Designing a nanobody against a RelE/ParE family toxin

The target is a type II toxin-antitoxin system RelE/ParE family toxin from Bacillota, or possibly one domain of it: MSKYRLIYLPLFQEDLRNAAVYISTVLNNPEAADRLVDKTEKAILNRSESLPGAYQKFPSRHDRKHPYYKIQVEKYGVYYVVYDTEDGPVMEVRRFLHDFQNRSNYL

The starting binder is a nanobody of 117 residues: EVQLVESGGGLVQPGRSLTLSCAASGFTSSIKAMGWYRQAPGKQRELVAAIGRLFSYDADSVKGRFTISRDNAKNSIYLQMNSLRPEDTALYYCAASLRYSIRDLYWGQGTQVTVSS

Backbone model:
């Protein structure tokens, strides 16, 4: 099967860090923060191994060149695109947004 | 069992830079995060910066001056310390965690950083 190369954008890393820090420190629940990060990592790895471009597209008018795809992790979405390069296919993980965020500002 | 070896400490003048290195060996596949702590004389050990597979953290006191980075191929992390100040003088410890919330730490032996005229 094709092996997708994972790229994590800095904005995704910042999104995930902010969520984890908030849960750990503001909500005083470091165990829930650990679980969220673990689930998120596992979900991304599993998706990268299971034809990430074969899932239902997430609607967005800002990125028609590369449609967005979404992985649901608890109350958050992981938003990614896929594309081909000379070195093979890429799954580029772009954002980690809570379900209630105004996602049109970020996608 | 995880073993951590630090290097790069030394005596430097204020305003100069140092790079600390920490190499992990042993059972490294279980490490979720690694980081740097420091302990100045008479003070409690404090987290300076940490880095995991998906994100990093740095303390407010060093934000903008220190940068943590990771080399997965070498199982190593680095701390680039710029614009060093006398209050950065401390014993710097590498630490590794089996959890993203930085708990159940494995520790290195420490490397001394002294900033003085």
């Amino acid at each position: 099967m094709s092996k997708y190369r994972l790229i994590y954008l800095p904005l995704f890393q910042e999104d995930l860090r902010n969520a984890a820090v908030y849960i750990s420190t503001v909500l005083n629940n470091p165990e829930a923060a650990d679980r969220l990060v673990d689930k998120t990592e596992k979900a991304i790895l599993n998706r990268s191994e299971s034809l990430p471009g074969a899932y239902q597209k997430f609607p967005s008018r800002h990125d028609r060149k590369h449609p967005y795809y979404k992985i649901q992790v608890e109350k958050y979405g992981v938003y990614y695109v896929v594309y081909d390069t000379e070195d093979g296919p890429v799954m580029e993980v772009r954002r980690f947004l809570h379900d209630f965020q105004n996602r049109s500002n970020y996608l | 069992e995880v073993q951590l070896v630090e290097s790069g400490g030394g005596l430097v003048q204020p305003g100069r830079s140092l790079t600390l290195s920490c190499a992990a060996s042993g059972f490294t596949s279980s490490i979720k995060a690694m980081g740097w702590y420091r302990q100045a004389p008479g003070k409690q050990r404090e987290l300076v910066a940490a880095i995991g597979r998906l994100f990093s953290y740095d303390a407010d006191s060093v934000k903008g001056r220190f940068t943590i980075s990771r080399d997965n191929a070498k199982n190593s992390i680095y701390l680039q310390m710029n614009s060093l100040r006398p209050e950065d003088t401390a014993l710097y410890y590498c630490a590794a965690s089996l959890r993203y919330s930085i708990r159940d730490l494995y520790w290195g032996q420490g490397t001394q950083v002294t900033v003085s005229s």

The site is mostly helical, spanning target residues Phe12 to Ser24 and Pro30 to Ile44, with Tyr8 on a strand and Asn28 in a loop. Numbering runs sequentially along each chain and follows no antibody scheme. CDR1, CDR2 and CDR3 are the nanobody's variable loops.

All structures and outcomes described here come from computation, not measurement. Each design is made from the current lead, the best design so far, and compared with it.

Design 1. Phe55Ala in CDR2 is paired with Arg103Lys in CDR3. The starting nanobody cannot be placed reliably on the target, so neither old residue has known partners. The design ranks lower, and its placement is also uncertain, leaving no contacts to explain the result.

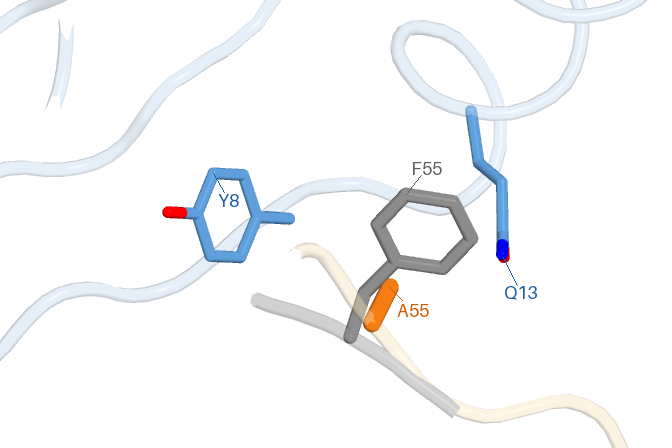
Phe55Ala near target Tyr8 and Gln13, with the old binder laid onto the new pose, the old side chain in gray, the new one in orange and target residues in blue. In every panel, a dashed line is a polar contact in that particular model; the description keeps to bonds found in a majority of the models.

Design 2. Ser56Thr adds a methyl group in CDR2, and Arg103Leu removes a positive charge in CDR3; the original contacts are again unknown. The pair is inferior by the score. No dependable pose emerges to suggest why.

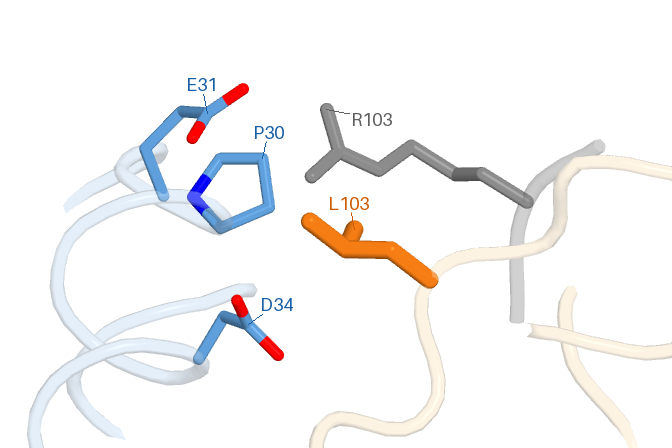
Arg103Leu with target Pro30, Glu31 and Asp34.

Design 3. Arg99Asn and Tyr100Asn put small amides in place of large CDR3 side chains whose partners are undefined. These substitutions are predicted to destabilize the complex, although the geometry remains too doubtful to interpret.

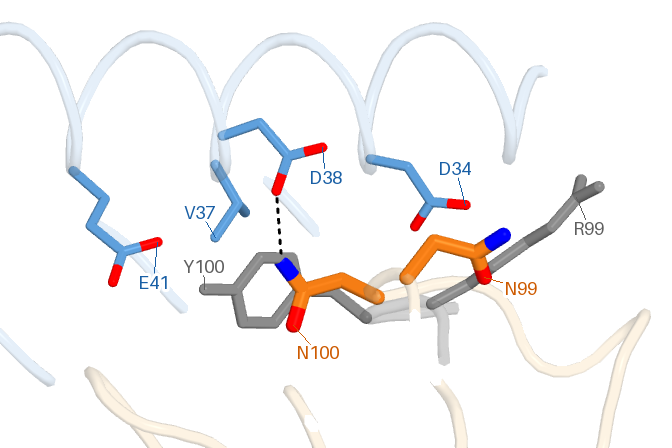
Arg99Asn and Tyr100Asn with target Asp34, Val37, Asp38 and Glu41.

Design 4. Leu54Gln makes a CDR2 position polar, while Arg99Ser shortens a CDR3 side chain, still with no starting contacts to consult. This design ranks lower and has no trustworthy pose. The starting nanobody remains the current lead.

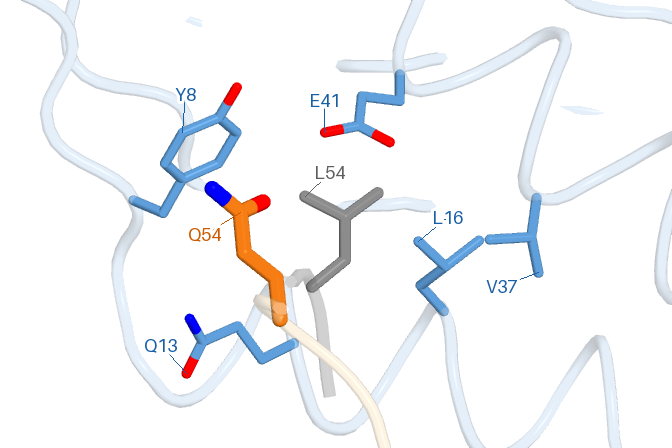
Leu54Gln with target Tyr8, Gln13, Leu16, Val37 and Glu41.

Design 5. Gly52Phe and Arg53Gly add an aromatic ring to CDR2 and remove the long, charged side chain next door. Neither old residue has assignable contacts. The result is far superior by the score and becomes the current lead. The nanobody now has a defined pose, with Phe52 resting against target Leu16 and Arg17 and Gly53 just grazing target Glu41. The ring plausibly supplies a nonpolar anchor while glycine lets the loop adjust, but their contributions cannot be separated.

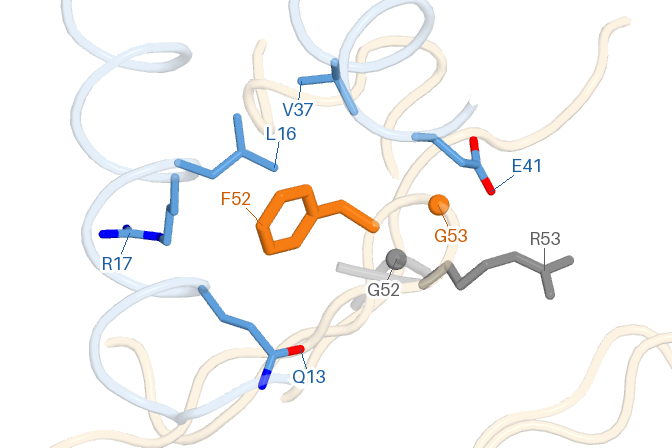
Gly52Phe and Arg53Gly with target Gln13, Leu16, Arg17, Val37 and Glu41.

Design 6. Ser56His and Tyr57Glu both fall in CDR2, where Ser56 has a backbone hydrogen bond with target Gln13 and Tyr57 lies against target Glu14 and Arg17. The design ranks far lower. His56 keeps the backbone bond and Glu57 forms a salt bridge with target Arg17, but binder Lys32 loses contact with target Asp34. The new charge pair may be a poor exchange for the broad surface of tyrosine, even though binder Asp60 no longer sits near the like charge of target Glu14.

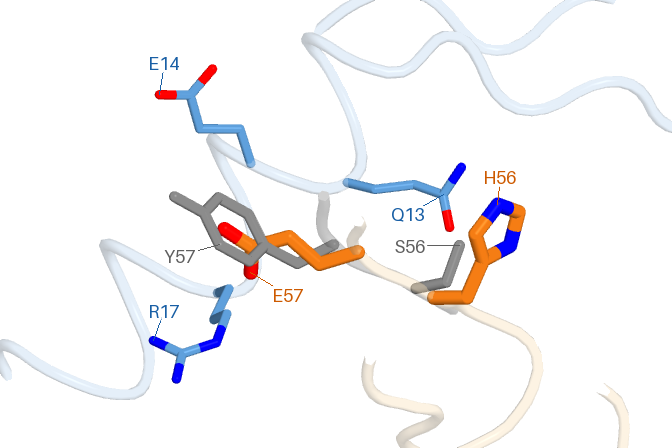
Ser56His and Tyr57Glu with target Gln13, Glu14 and Arg17.

Design 7. Phe52Leu and Leu54Val shrink two hydrophobic CDR2 residues. Phe52 touches target Leu16 and Arg17, and Leu54 touches target Glu41 and Leu45. The pair is predicted to destabilize the complex greatly, and the nanobody can no longer be placed with confidence. The smaller side chains may cover this surface less well, though there are no contacts to confirm it.

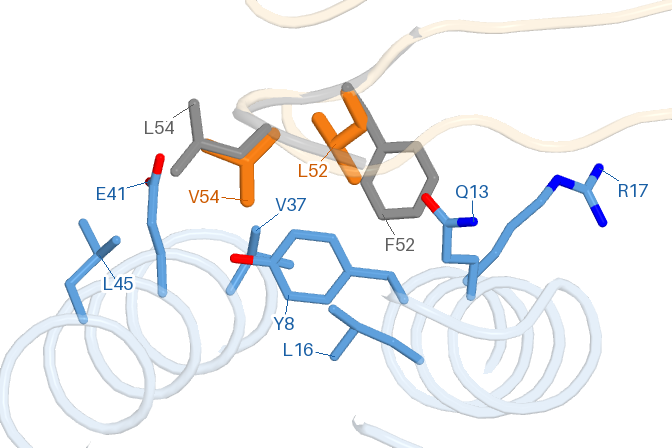
Phe52Leu and Leu54Val, laid onto the earlier design's pose, with target residues including Leu16, Arg17, Glu41 and Leu45.

Design 8. Tyr57Ser in CDR2 accompanies Arg99Ser in CDR3. Tyr57 contacts target Glu14 and Arg17, while Arg99 lies along target Pro30 and forms a salt bridge with target Asp34. By the score this design is far inferior, and its pose is unresolved. Losing a ring and a charge pair together probably removes support from both loops.

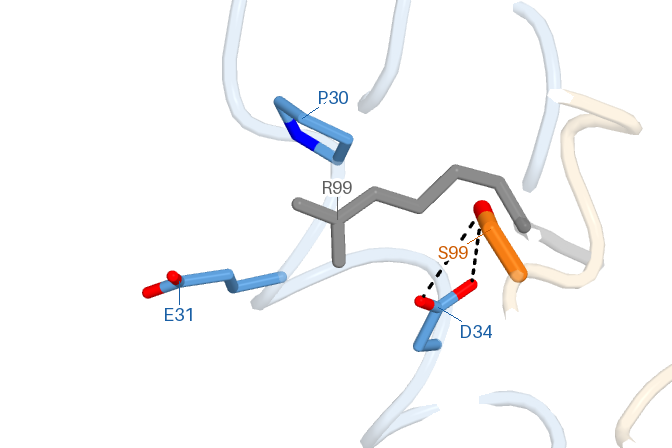
Arg99Ser with target Pro30, Glu31 and Asp34.

Design 9. Leu54Gln and Asp58Asn introduce amides into CDR2. Leu54 sits against target Glu41 and Leu45, whereas Asp58 only brushes target Glu14. The design ranks higher, and both substitutions enter the current lead. Gln54 retains leucine's packing and adds hydrogen bonds to target Tyr8 and Glu41, including a backbone bond with the latter; Asn58 has no persistent contact. The gain could reflect the new bonds, the removal of a negative charge near target Glu14, or both. Leu54Gln also appears in design 4, so a losing pair need not condemn each of its members.

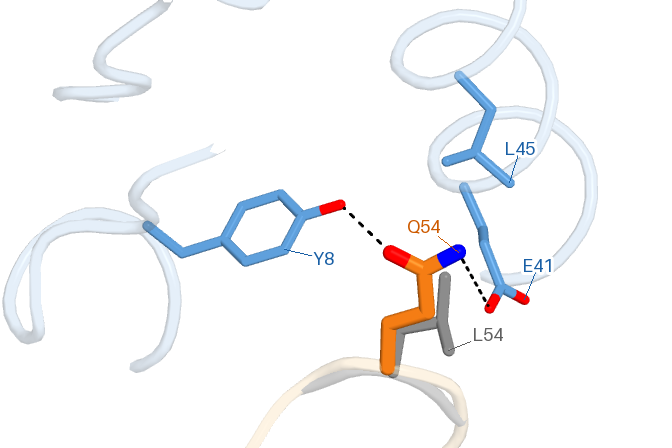
Leu54Gln with target Tyr8, Glu41 and Leu45.

Design 10. Ser56Thr in CDR2 and Ser101Val in CDR3 replace serines with branched residues. Ser56 has its backbone bond with target Gln13, and Ser101 hydrogen bonds to target Ser24. Together the substitutions are predicted to stabilize the complex, and this becomes the current lead. Thr56 preserves the backbone bond, Val101 nestles against target Ala20, Val21 and Ser24, and binder Tyr100 gains packing and a hydrogen bond with target Asp38. Valine likely suits this largely nonpolar patch better than serine, although threonine may contribute too.

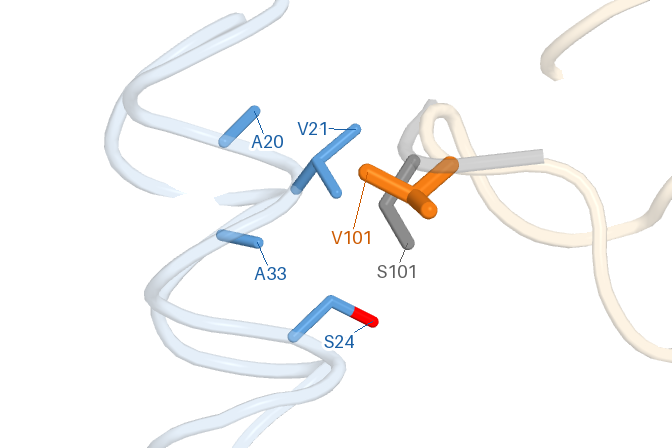
Ser101Val with target Ala20, Val21, Ser24 and Ala33.

Design 11. Phe55His and Tyr57Asp replace two aromatic residues of CDR2. Phe55 sits among target Tyr8, Phe12, Gln13, Leu16, Val37, Glu41 and Ile44, and Tyr57 leans on target Arg17. The design ranks far lower and lacks a reliable pose. Histidine may be too polar for that mostly hydrophobic pocket, but the loss of tyrosine could also account for the drop.

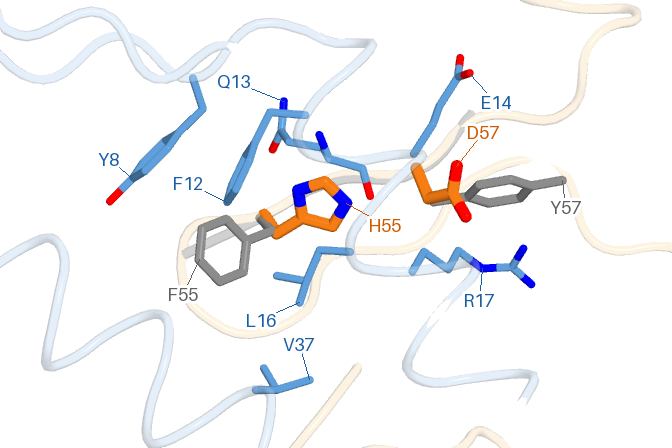
Phe55His and Tyr57Asp, laid onto the earlier design's pose, with target Tyr8, Phe12, Gln13, Glu14, Leu16, Arg17 and Val37.

Design 12. Tyr57Ser and Arg99Ser are now applied to the updated lead, in which Tyr57 contacts target Arg17 and Arg99 contacts target Pro30 and Asp34. The outcome is far inferior by the score, this time with an interpretable pose. Ser57 scarcely reaches target Arg17, and Ser99 offers target Asp34 a hydrogen bond in place of the salt bridge. Binder Lys32 also leaves target Asp34, and binder Tyr100 loses its hydrogen bond to target Asp38. Shortening these side chains seems to loosen other parts of the interface as well.

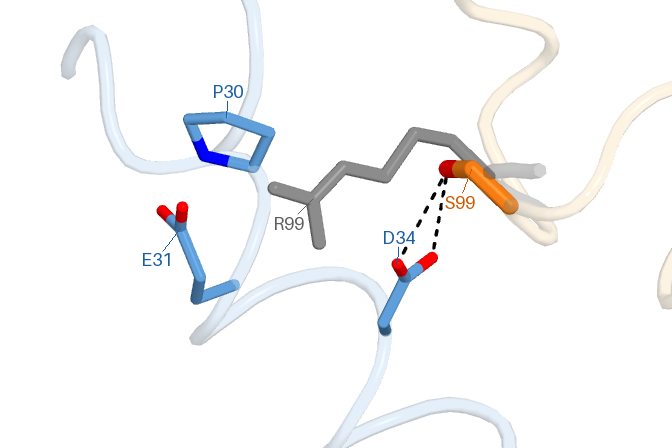
Arg99Ser beside target Pro30, Glu31 and Asp34.

Design 13. Gln54Glu in CDR2 is combined with Arg99Ser in CDR3. Gln54 touches and hydrogen bonds to target Glu41, and Arg99 pairs with target Asp34 beside target Pro30. The changes are predicted to destabilize the complex. Glu54 keeps the packing and backbone bond but brings a negative charge next to target Glu41. Ser99 again makes only a hydrogen bond to target Asp34, which loses contact with binder Lys32. Both substitutions make the binder more negative opposite acidic residues, a likely reason for the decline.

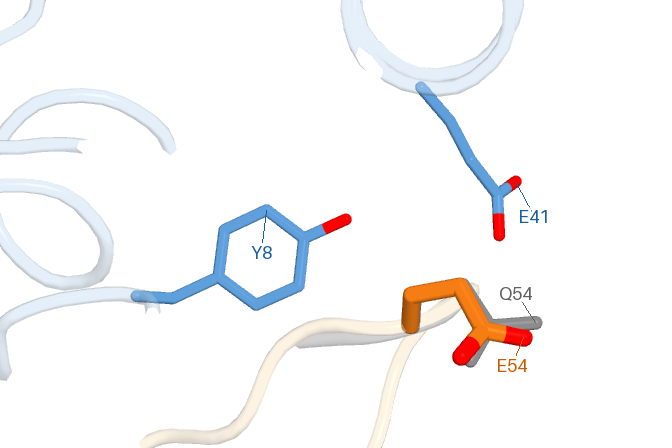
Gln54Glu with target Tyr8 and Glu41.

Design 14. Lys32Tyr changes the CDR1 residue that touches target Asp34, and Val101Leu lengthens the CDR3 residue that meets target Ala20, Val21 and Ser24. The design ranks far lower, with no credible placement on the target. Leucine might crowd the patch, or tyrosine might fit poorly where lysine faces an acid, but neither idea can be checked against contacts.

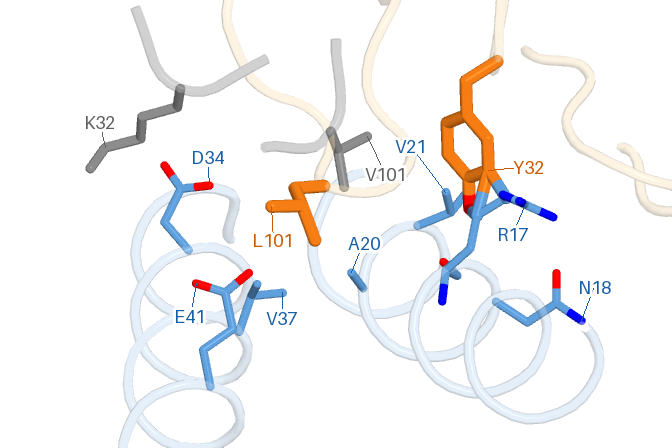
Lys32Tyr and Val101Leu with target residues including Ala20, Val21, Asp34 and Val37.

Design 15. Gln54Arg and Tyr57Thr alter CDR2, where Gln54 hydrogen bonds to target Glu41 and Tyr57 rests on target Arg17. This combination is inferior by the score. Arg54 forms a salt bridge with target Glu41 and reaches target Leu45, but glutamine's hydrogen bonds are gone; Thr57 still touches target Arg17. Complementary charge apparently does not make up for the lost bonds, the lost ring, or both.

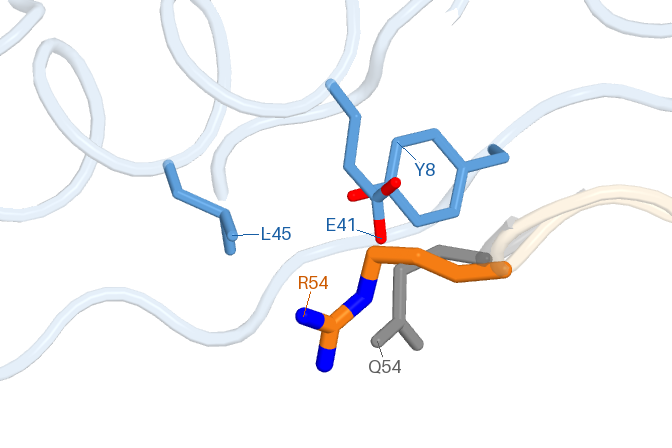
Gln54Arg with target Tyr8, Glu41 and Leu45.

Design 16. Tyr57Arg in CDR2 comes with Arg103Asn in CDR3. Tyr57 lies against target Arg17, while Arg103 touches target Pro30 and hydrogen bonds to the side chain and backbone of target Ser24. A large destabilization of the complex is predicted. Arg57 puts a positive charge beside target Arg17, and Asn103 makes no lasting contact. Binder Phe52 separates from target Leu16 and Arg17, and binder Phe55 from target Val37. Repulsion and lost anchoring probably outweigh a new salt bridge from binder Lys32 to target Asp38 and new packing of binder Gln54 against target Tyr8.

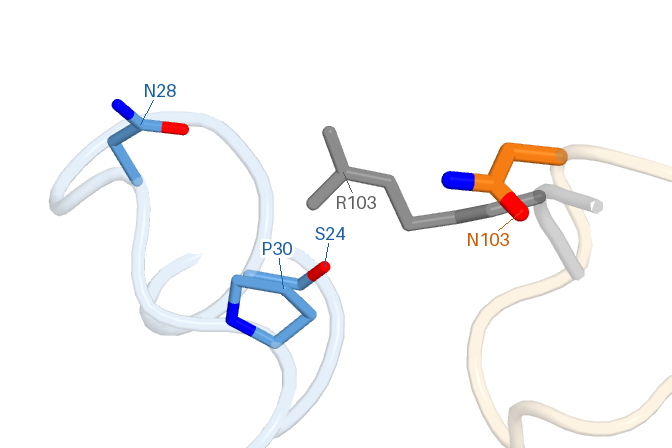
Arg103Asn with target Ser24, Asn28 and Pro30.

The best design overall is design 10, which ranks far higher than the start and has a confidently predicted interface. It carries Gly52Phe, Arg53Gly, Leu54Gln, Ser56Thr, Asp58Asn and Ser101Val.

Its sequence is: EVQLVESGGGLVQPGRSLTLSCAASGFTSSIKAMGWYRQAPGKQRELVAAIFGQFTYNADSVKGRFTISRDNAKNSIYLQMNSLRPEDTALYYCAASLRYVIRDLYWGQGTQVTVSS

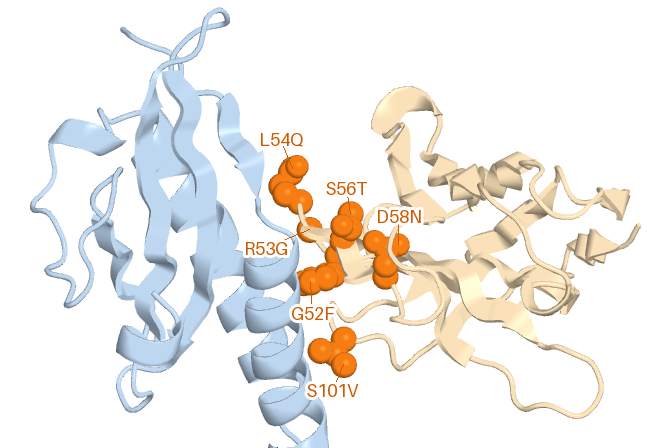
The whole final complex, with the target in pale blue, the binder in pale orange and side chains that differ from the start as orange spheres.

What does this target want from a binder? Since every substitution is tested in a pair, preferences at single positions are inferences. In CDR2, the predictions favor aromatic side chains: Phe52 against target Leu16 and Arg17, Phe55 in the pocket around target Phe12, Leu16, Val37 and Ile44, and Tyr57 over target Arg17. Alongside these they favor glycine at binder position 53 and a neutral amide at 54 to hydrogen bond with target Glu41. Binder Thr56 adds a backbone bond with target Gln13.

In CDR3, the predictions favor long, basic side chains at 99 and 103, reaching target Asp34 and Ser24 respectively, with both touching target Pro30. Between them, binder Tyr100 covers target Asp34, Val37 and Asp38, and a compact hydrophobic residue at 101 meets target Ala20 and Val21. The modelled interface is completed by binder Lys32 against target Asp34 and a salt bridge from binder framework residue Lys63 to target Glu14.

The predictions disfavor designs that shrink the aromatic residues, shorten the CDR3 arginines, or put like charges beside target Glu41 or Arg17. Extra bulk at binder positions 32 and 101 is also suspect. A new salt bridge is no guarantee of a higher rank when existing packing or hydrogen bonds are lost with it.